The surface that this nanobody covers on the bacterial Death-on-curing protein combines a stretch of loop with parts of nearby helices, and mixes hydrophobic side chains with charged ones. All structures and effects described here are computed, and none has been confirmed by experiment.

The target sequence is MKKRPKVPEFLGIEEILQIHQDHLARDGGSPGIRDLELLQSAVVMPMAQFGGEYLHRDLFEMAAAYLFHIVQNHPFGDANKRTGAAAADIFLTLNGIDLRTEEKTFESIVLSVAEGKTDKSKLTQFLRESSQK

The starting binder sequence is QVQLVETGGGSVQAGDSLTLSCAASERILSLSIMGWYRQVPGKEREPVAALLVVDGFTNYADSVEGRFTISRDNAKNTMYLRMSSLKPEDTAVYYCAAIQYPGVDEYITYWGQGTQVTVSS

Backbone model:
Amino acid sequence: MKKRPKVPEFLGIEEILQIHQDHLARDGGSPGIRDLELLQSAVVMPMAQFGGEYLHRDLFEMAAAYLFHIVQNHPFGDANKRTGAAAADIFLTLNGIDLRTEEKTFESIVLSVAEGKTDKSKLTQFLRESSQK
Amino acid sequence: QVQLVETGGGSVQAGDSLTLSCAASERILSLSIMGWYRQVPGKEREPVAALLVVDGFTNYADSVEGRFTISRDNAKNTMYLRMSSLKPEDTAVYYCAAIQYPGVDEYITYWGQGTQVTVSS
């Protein structure tokens, strides 16, 4: 008998906007959405389904999808890297997974994603290896 | 409206390879999933392989992983399913599908008409 996985707690557009606003309030930067369609794309990717199954098969792939697509799509005027990183971390936390990595290490891989040097598969592996529980 | 046309089906022997093609009548939007389903008479369609158009991310059913490869040629607006090490259990009608997301809570699915694959022992 095949056991279906529990439905993940996803971050929607409202949650991503709040995360972005929080980073602007803390660290400054230009407010606003540069491209709404690219923001909507980044929000849809982690929850997209084919044949009634999630395309991203586990929580780490889904978290990587948030980070990767927010950073690569650059939907905000500023704070895209910080928003993408926070989205992945918060998503894992909502789903009972604790990301344990040094801050500078995590920042380095996020920058590598932004520069096109780390693909989504490598990012997924990093998140999996850096997570507890 | 997007129209999908499958080609490449046929009859082969167990262990053979076969490549299916799916040509789309229009360029598929980047926020789309393309993929293959298959259906055995008397059973429901089951997903086989999927590809996320924006970045090429792929997913496979457990029963075909390692044997089948989905790919896409953006210039030709065509998706492929390369099937290797075919088994009699792979016998089915194979359907190409495209799923588009015009909004966060909405999706539209386009289907091809299907192509028969028959694998003999």
């Amino acid at each position: 008998m095949k056991k279906r996985p529990k439905v993940p707690e996803f971050l929607g557009i409202e949650e991503i906007l709040q995360i972005h606003q929080d980073h602007l309030a803390r660290d400054g930067g230009s407010p606003g959405i540069r491209d709404l369609e690219l923001l909507q794309s980044a929000v849809v990717m982690p929850m997209a389904q084919f044949g009634g199954e999630y395309l991203h098969r586990d929580l780490f792939e889904m978290a990587a999808a948030y980070l990767f697509h927010i950073v690569q799509n650059h939907p905000f005027g500023d704070a895209n890297k910080r928003t993408g990183a926070a989205a992945a971390d918060i998503f894992l936390t909502l789903n009972g997974i604790d990301l344990r990595t040094e801050e500078k290490t995590f920042e380095s891989i996020v920058l590598s994603v932004a520069e096109g040097k780390t693909d989504k598969s490598k990012l997924t592996q990093f998140l999996r290896e850096s997570s507890q529980k | 409206q997007v129209q999908l046309v499958e080609t490449g089906g046929g009859s082969v022997q167990a262990g053979d390879s076969l490549t299916l093609s799916c040509a789309a009548s229009e360029r598929i939007l980047s926020l789309s999933i393309m993929g293959w389903y298959r259906q055995v008479p008397g059973k429901e369609r089951e997903p086989v392989a999927a590809l996320l158009v924006v970045d090429g991310f792929t997913n496979y059913a457990d029963s075909v992983e390692g044997r089948f490869t989905i790919s896409r040629d953006n210039a030709k607006n065509t998706m492929y399913l390369r099937m290797s090490s075919l088994k009699p259990e792979d016998t089915a009608v194979y359907y190409c599908a495209a799923i588009q997301y015009p909004g966060v809570d909405e999706y539209i699915t386009y289907w091809g008409q299907g192509t028969q694959v028959t694998v003999s022992s």

Positions run sequentially along each chain, without antibody numbering. Every change is made in the binder, and each variant is compared with the baseline, the best design up to that point.

The first variant changes I to L at position 33 in CDR1 and A to Y at position 50 in CDR2, a pair predicted to harm binding. In the baseline, binder I33 lies against target A48, F50 and L55, and binder A50 also meets target F50. The variant cannot be placed reliably on the target. Crowding around that ring is plausible, though either change could be responsible.

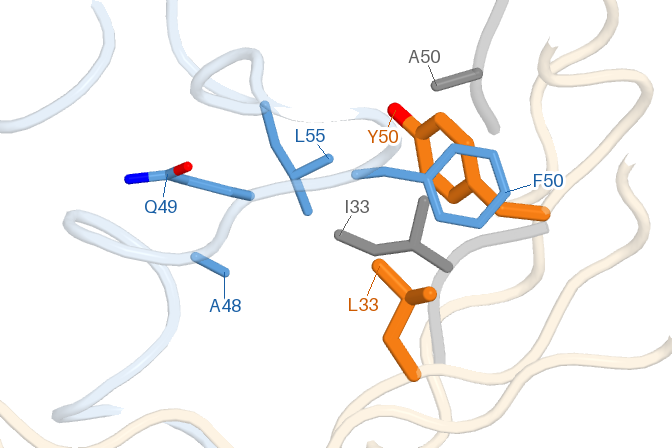
I to L at position 33 and A to Y at position 50, near target A48, Q49, F50 and L55, with old side chains gray, new ones orange and target residues blue. Throughout, dashed lines are the polar contacts of just the one model drawn; the text counts only contacts that most of the models share.

With D to L at position 55 and N to W at position 59, both in CDR2, predicted affinity falls. Binder D55 touches target H69 and forms a salt bridge with target K120, while binder N59 hydrogen-bonds to target R57 and the backbone of target L55. The replacements remove both the charge and the amide, and the binding geometry becomes uncertain.

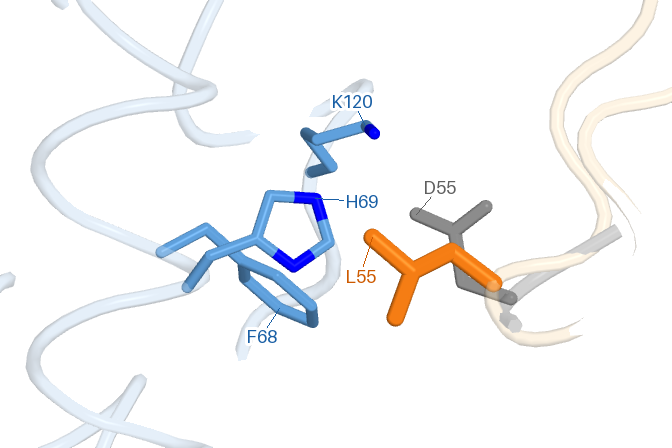
D to L at position 55, laid onto the earlier pose, with target F68, H69 and K120.

Carrying A to L at position 50 alone, the binder is expected to be much weaker than the baseline. The alanine methyl sits against target F50, whereas leucine yields no dependable model of the complex. Both are hydrophobic, so the likely difficulty is size.

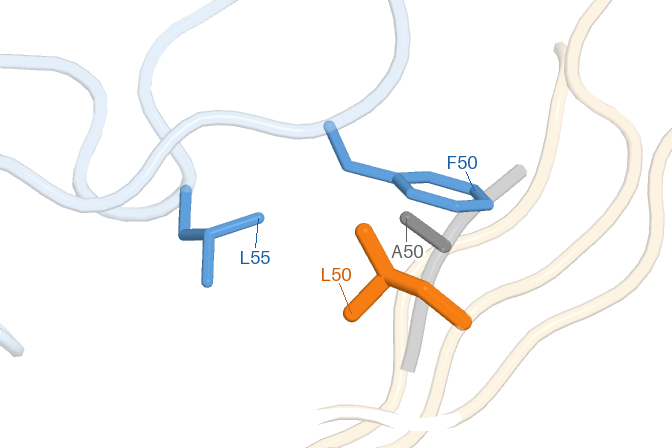
A to L at position 50, with target F50 and L55.

Bearing L to Y at position 31 in CDR1 together with A to L at position 50, the binder is predicted to bind far less strongly. Binder L31 rests on target S41 and M45 in the baseline, but the variant's placement is unresolved. Since leucine at position 50 is costly by itself, little can be learned about the tyrosine.

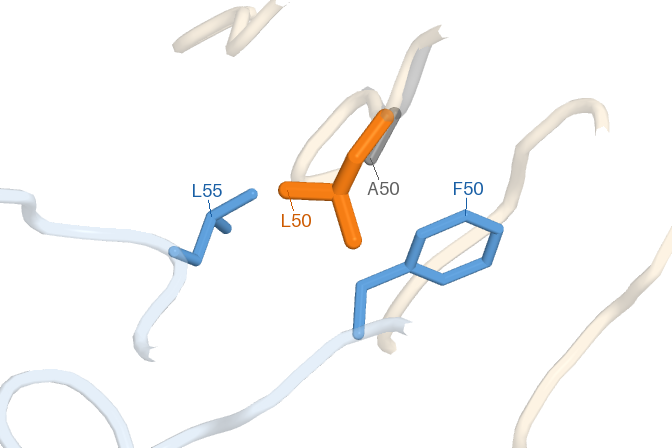
A to L at position 50, laid onto the earlier pose, with target F50 and L55.

For predicted binding, I to V at position 33 is highly beneficial, and this variant becomes the baseline. Valine, one carbon smaller, keeps target F50 and L55 but gives up target A48. Elsewhere, binder V104 gains target I13, binder L31 and V54 leave target M45, and binder D62 loses its salt bridge with target R57. These contacts do not explain the gain, although a shorter side chain may let the target loop settle more comfortably.

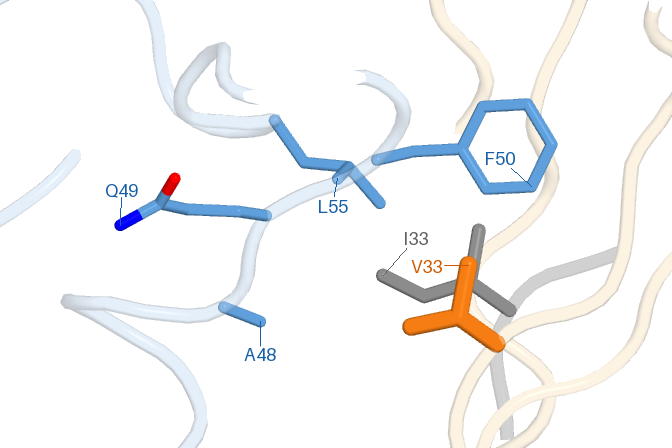
I to V at position 33, with target A48, Q49, F50 and L55.

With P to Y at position 102 in CDR3, computed affinity stays about level, and the baseline is retained. The proline only grazes target Q40, and the tyrosine finds no lasting partner. Binder F57 loses target L55 and binder V104 loses target I13, at little apparent cost. An aromatic ring seems to add nothing at this edge of the interface.

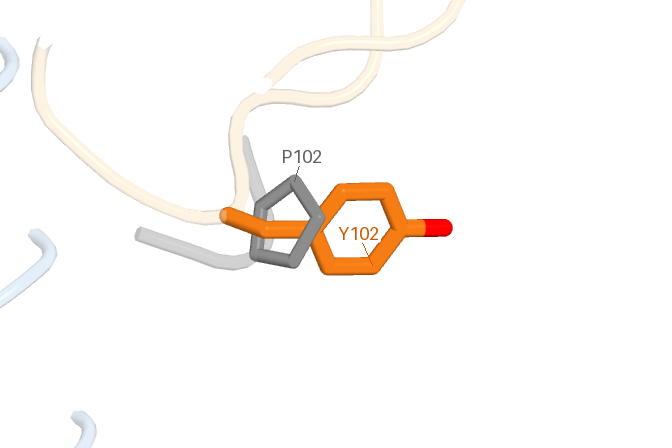
P to Y at position 102, with no target residue close enough to be drawn.

Carrying G to N at position 35 in CDR1 and D to S at position 55, the binder is predicted to be much weaker. Binder G35 lies just within reach of target F50, so a side chain there may intrude, and serine lacks the charge that pairs with target K120. No trustworthy arrangement emerges to distinguish these explanations.

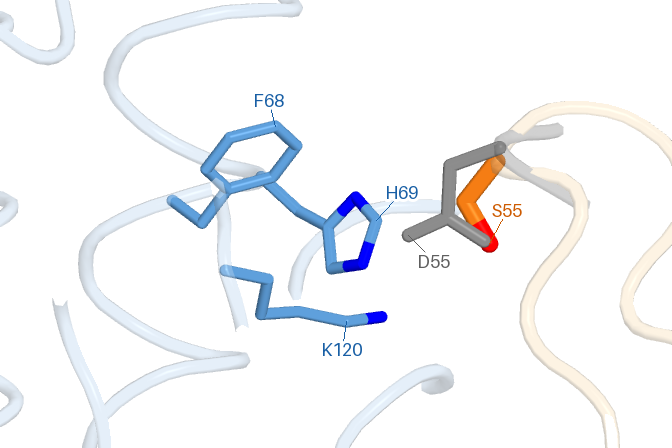
D to S at position 55, laid onto the earlier pose, with target F68, H69 and K120.

Bearing F to W at position 57 in CDR2, the binder holds the target more strongly in the prediction, and the change joins V33 in the baseline. Phenylalanine lies against target L55, H56 and K120. Tryptophan keeps all three, reaches target E61 and hydrogen-bonds to the backbone of target L55. The indole probably suits this site because it offers both a broader face and an NH donor.

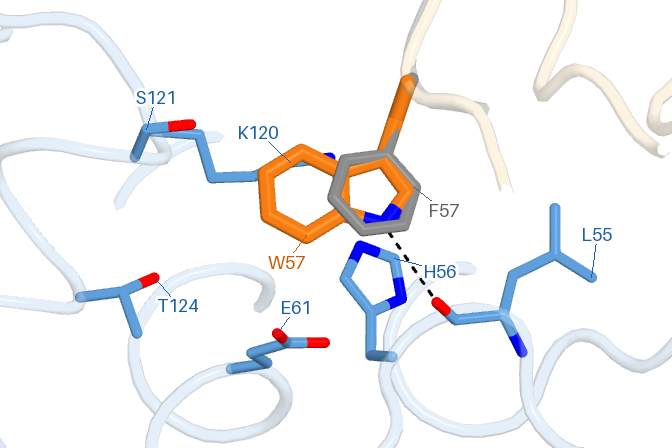
F to W at position 57, with target L55, H56, E61, K120, S121 and T124.

The combination of G to L at position 35 and L to T at position 52 in CDR2 is predicted to be very harmful. Binder L52 bridges target M45 and L55, a hydrophobic patch that the shorter, polar threonine should cover less well. Leucine at position 35 meanwhile adds bulk near target F50. The complex is too uncertain to show which matters more.

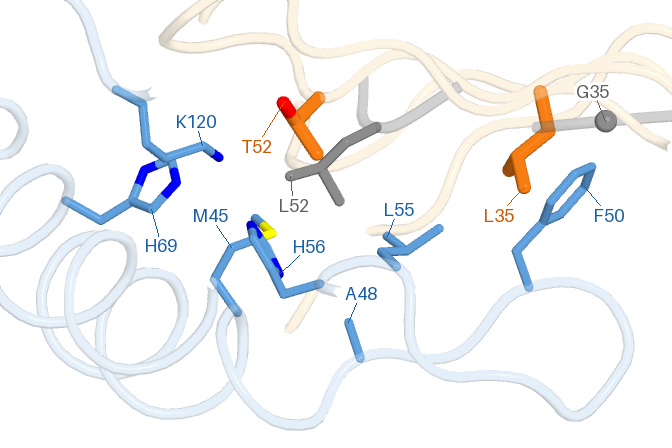
L to T at position 52 and G to L at position 35, with target residues including M45, F50 and L55.

With G to R at position 35 and W to E at position 57, predicted affinity drops sharply. Arginine puts a long, charged chain where glycine just reaches target F50. Glutamate removes the indole's contacts and may be repelled by target E61, despite the nearby target K120. The binder has no well-defined position, and the two effects cannot be separated.

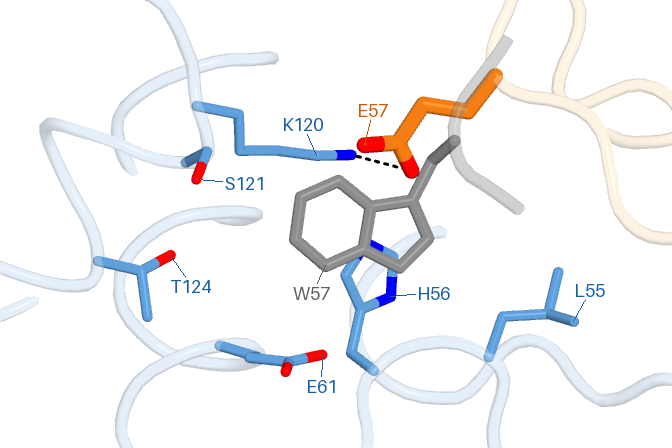
W to E at position 57, with target residues including L55, H56, E61 and K120.

Carrying V to I at position 33 and W to Q at position 57, the binder is expected to be far weaker. Isoleucine touches target F50 and L55, as valine does. Glutamine hydrogen-bonds to target K120 but loses the ring's packing and its backbone bond. Binder N59 also lets go of target R57 and binder A97 of target F50, while binder L31 gains target S41. Both changes remove a residue favored earlier, so both may contribute.

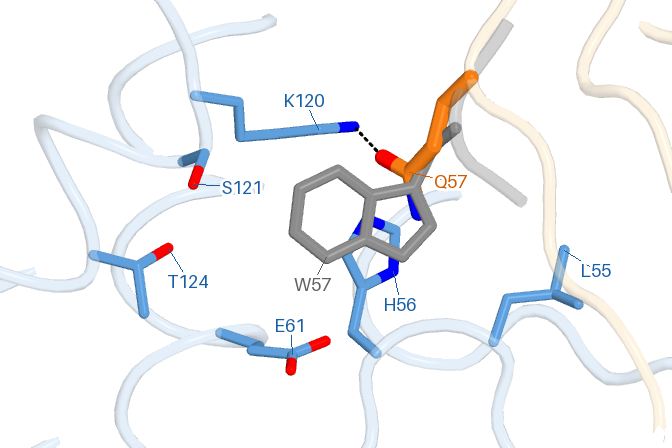
W to Q at position 57, with target residues including L55, H56, E61 and K120.

Bearing A to Y at position 50 alone, the binder is modelled to bind much less strongly. The alanine in this baseline touches target F50 and L55, whereas tyrosine leaves the docking unsettled. As with leucine, the space appears too tight for the replacement.

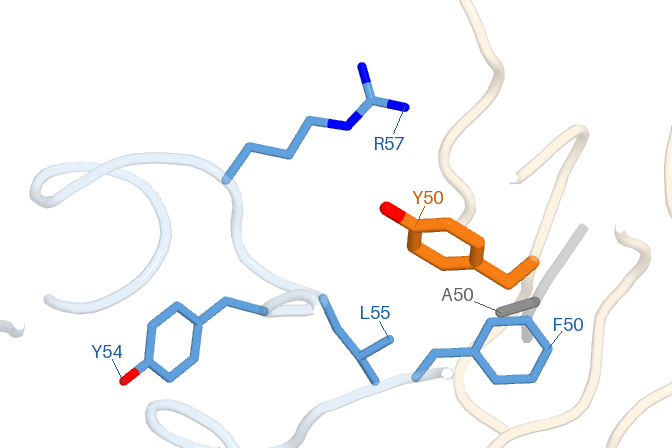
A to Y at position 50, with target F50, Y54, L55 and R57.

For predicted binding, D to L at position 55 by itself is severely harmful. Leucine cannot form the aspartate's salt bridge with target K120, and no credible complex results. With the change now isolated, the charge pair looks important, a reading consistent with the earlier serine variant.

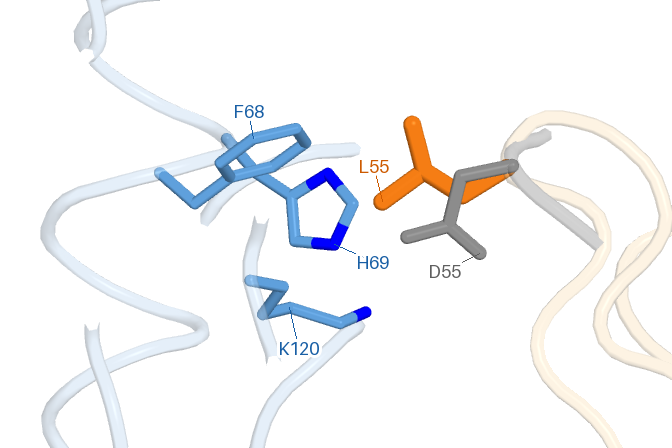
D to L at position 55, laid onto the earlier pose, with target F68, H69 and K120.

With A to L at position 50 and G to N at position 103 in CDR3, computed affinity falls steeply. Binder A50 meets target F50 and L55, and binder G103 brushes target V44, but the variant's contacts cannot be assigned. The leucine could account for the loss, leaving the asparagine's effect unknown.

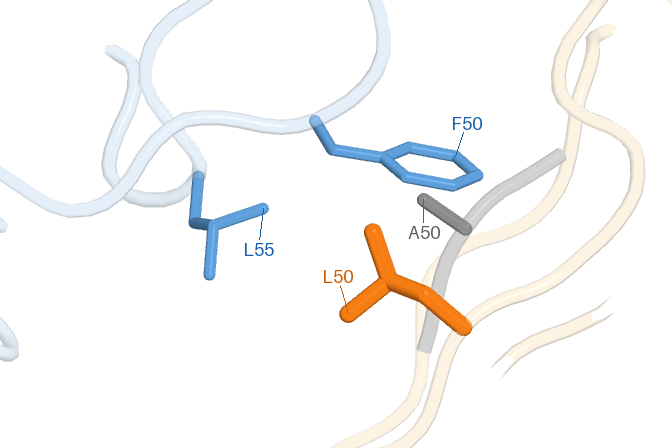
A to L at position 50, with target F50 and L55.

Carrying T to S at position 58 in CDR2 and P to L at position 102, the binder is predicted to be stronger, and both changes enter the baseline. Position 58 has no persistent target contact before or after, and leucine gives up the proline's faint touch on target Q40. Binder V104 also loses target I13 and V44. The contacts offer no explanation, and neither change can be credited alone.

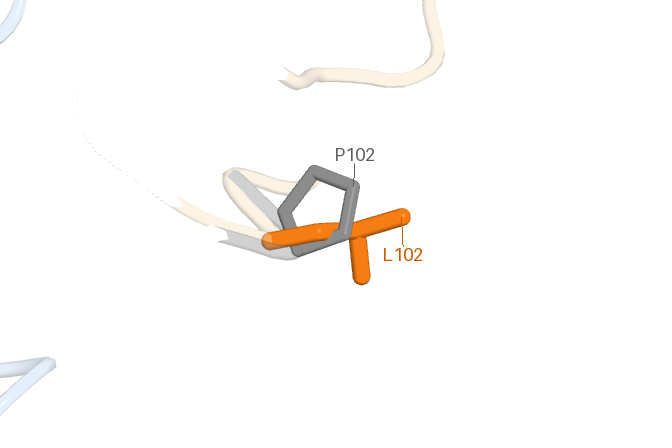
P to L at position 102, with no target residue close enough to be drawn.

Bearing A to F at position 50, the binder is expected to bind far less strongly. Stacking against target F50 might seem possible, but the alanine's contact with that ring gives way to an ill-defined complex. Phenylalanine lacks tyrosine's hydroxyl, which again points to bulk as the obstacle.

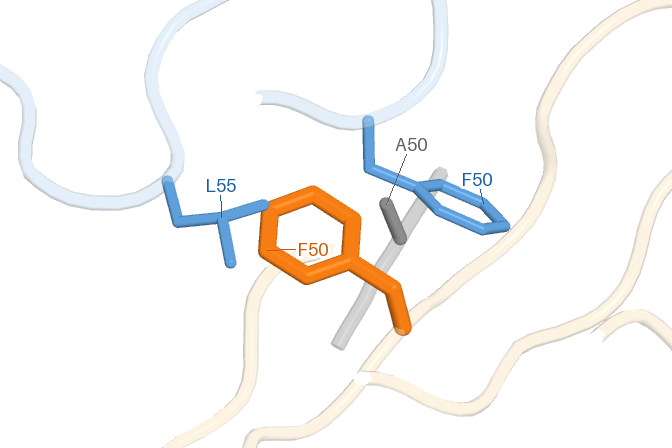
A to F at position 50, with target F50 and L55.

For predicted binding, L to F at position 51 and L to P at position 52, both in CDR2, are together very harmful. Binder L51 skims target L55 and binder L52 covers target M45 and L55, but neither replacement keeps a stable contact. The binder shifts, with its V33 leaving target F50 and its Y37 leaving target G51. Instead, binder R27 forms salt bridges with target D35 and E37, and binder L31 meets target E37. Proline may distort the CDR2 backbone, though its effect is not isolated.

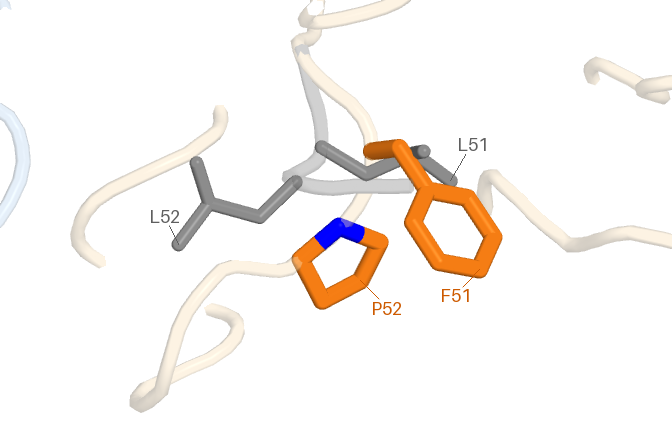
L to P at position 52 and L to F at position 51, with the old binder laid onto the new pose and no target residue close enough to be drawn.

The best design overall carries I to V at position 33, F to W at position 57, T to S at position 58 and P to L at position 102. Its interface is modelled with confidence, and it is predicted to bind far better than the starting design.

Its sequence is QVQLVETGGGSVQAGDSLTLSCAASERILSLSVMGWYRQVPGKEREPVAALLVVDGWSNYADSVEGRFTISRDNAKNTMYLRMSSLKPEDTAVYYCAAIQYLGVDEYITYWGQGTQVTVSS

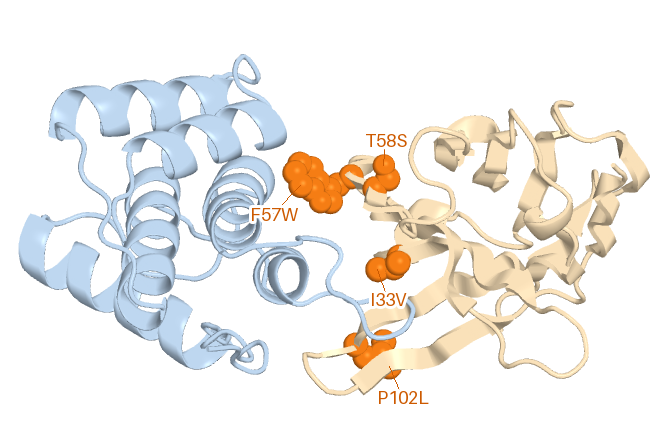
The whole final complex, with the target pale blue, the binder pale orange and the side chains that differ from the start as orange spheres.

On this target, the predictions favor a close, largely hydrophobic fit around target F50, supplied by binder V33, Y37, P47, A50, A97 and I99. Valine is preferred to isoleucine at position 33, and alanine to leucine, phenylalanine or tyrosine at position 50. Glycine at position 35 and leucine at position 52, the latter covering target M45 and L55, are the safer choices, although each is only altered alongside another change.

Around this core, the predictions favor an acidic residue at binder position 55 facing target K120, and tryptophan at position 57 to combine broad packing with a bond to the backbone of target L55. Binder N59, Y37 and Y101 add hydrogen bonds to the target loop, though their individual worth is untested, and position 102 appears tolerant. The changes to avoid are those that add bulk beside target F50, remove the charge at binder position 55, or trade the ring at position 57 for a flexible polar side chain.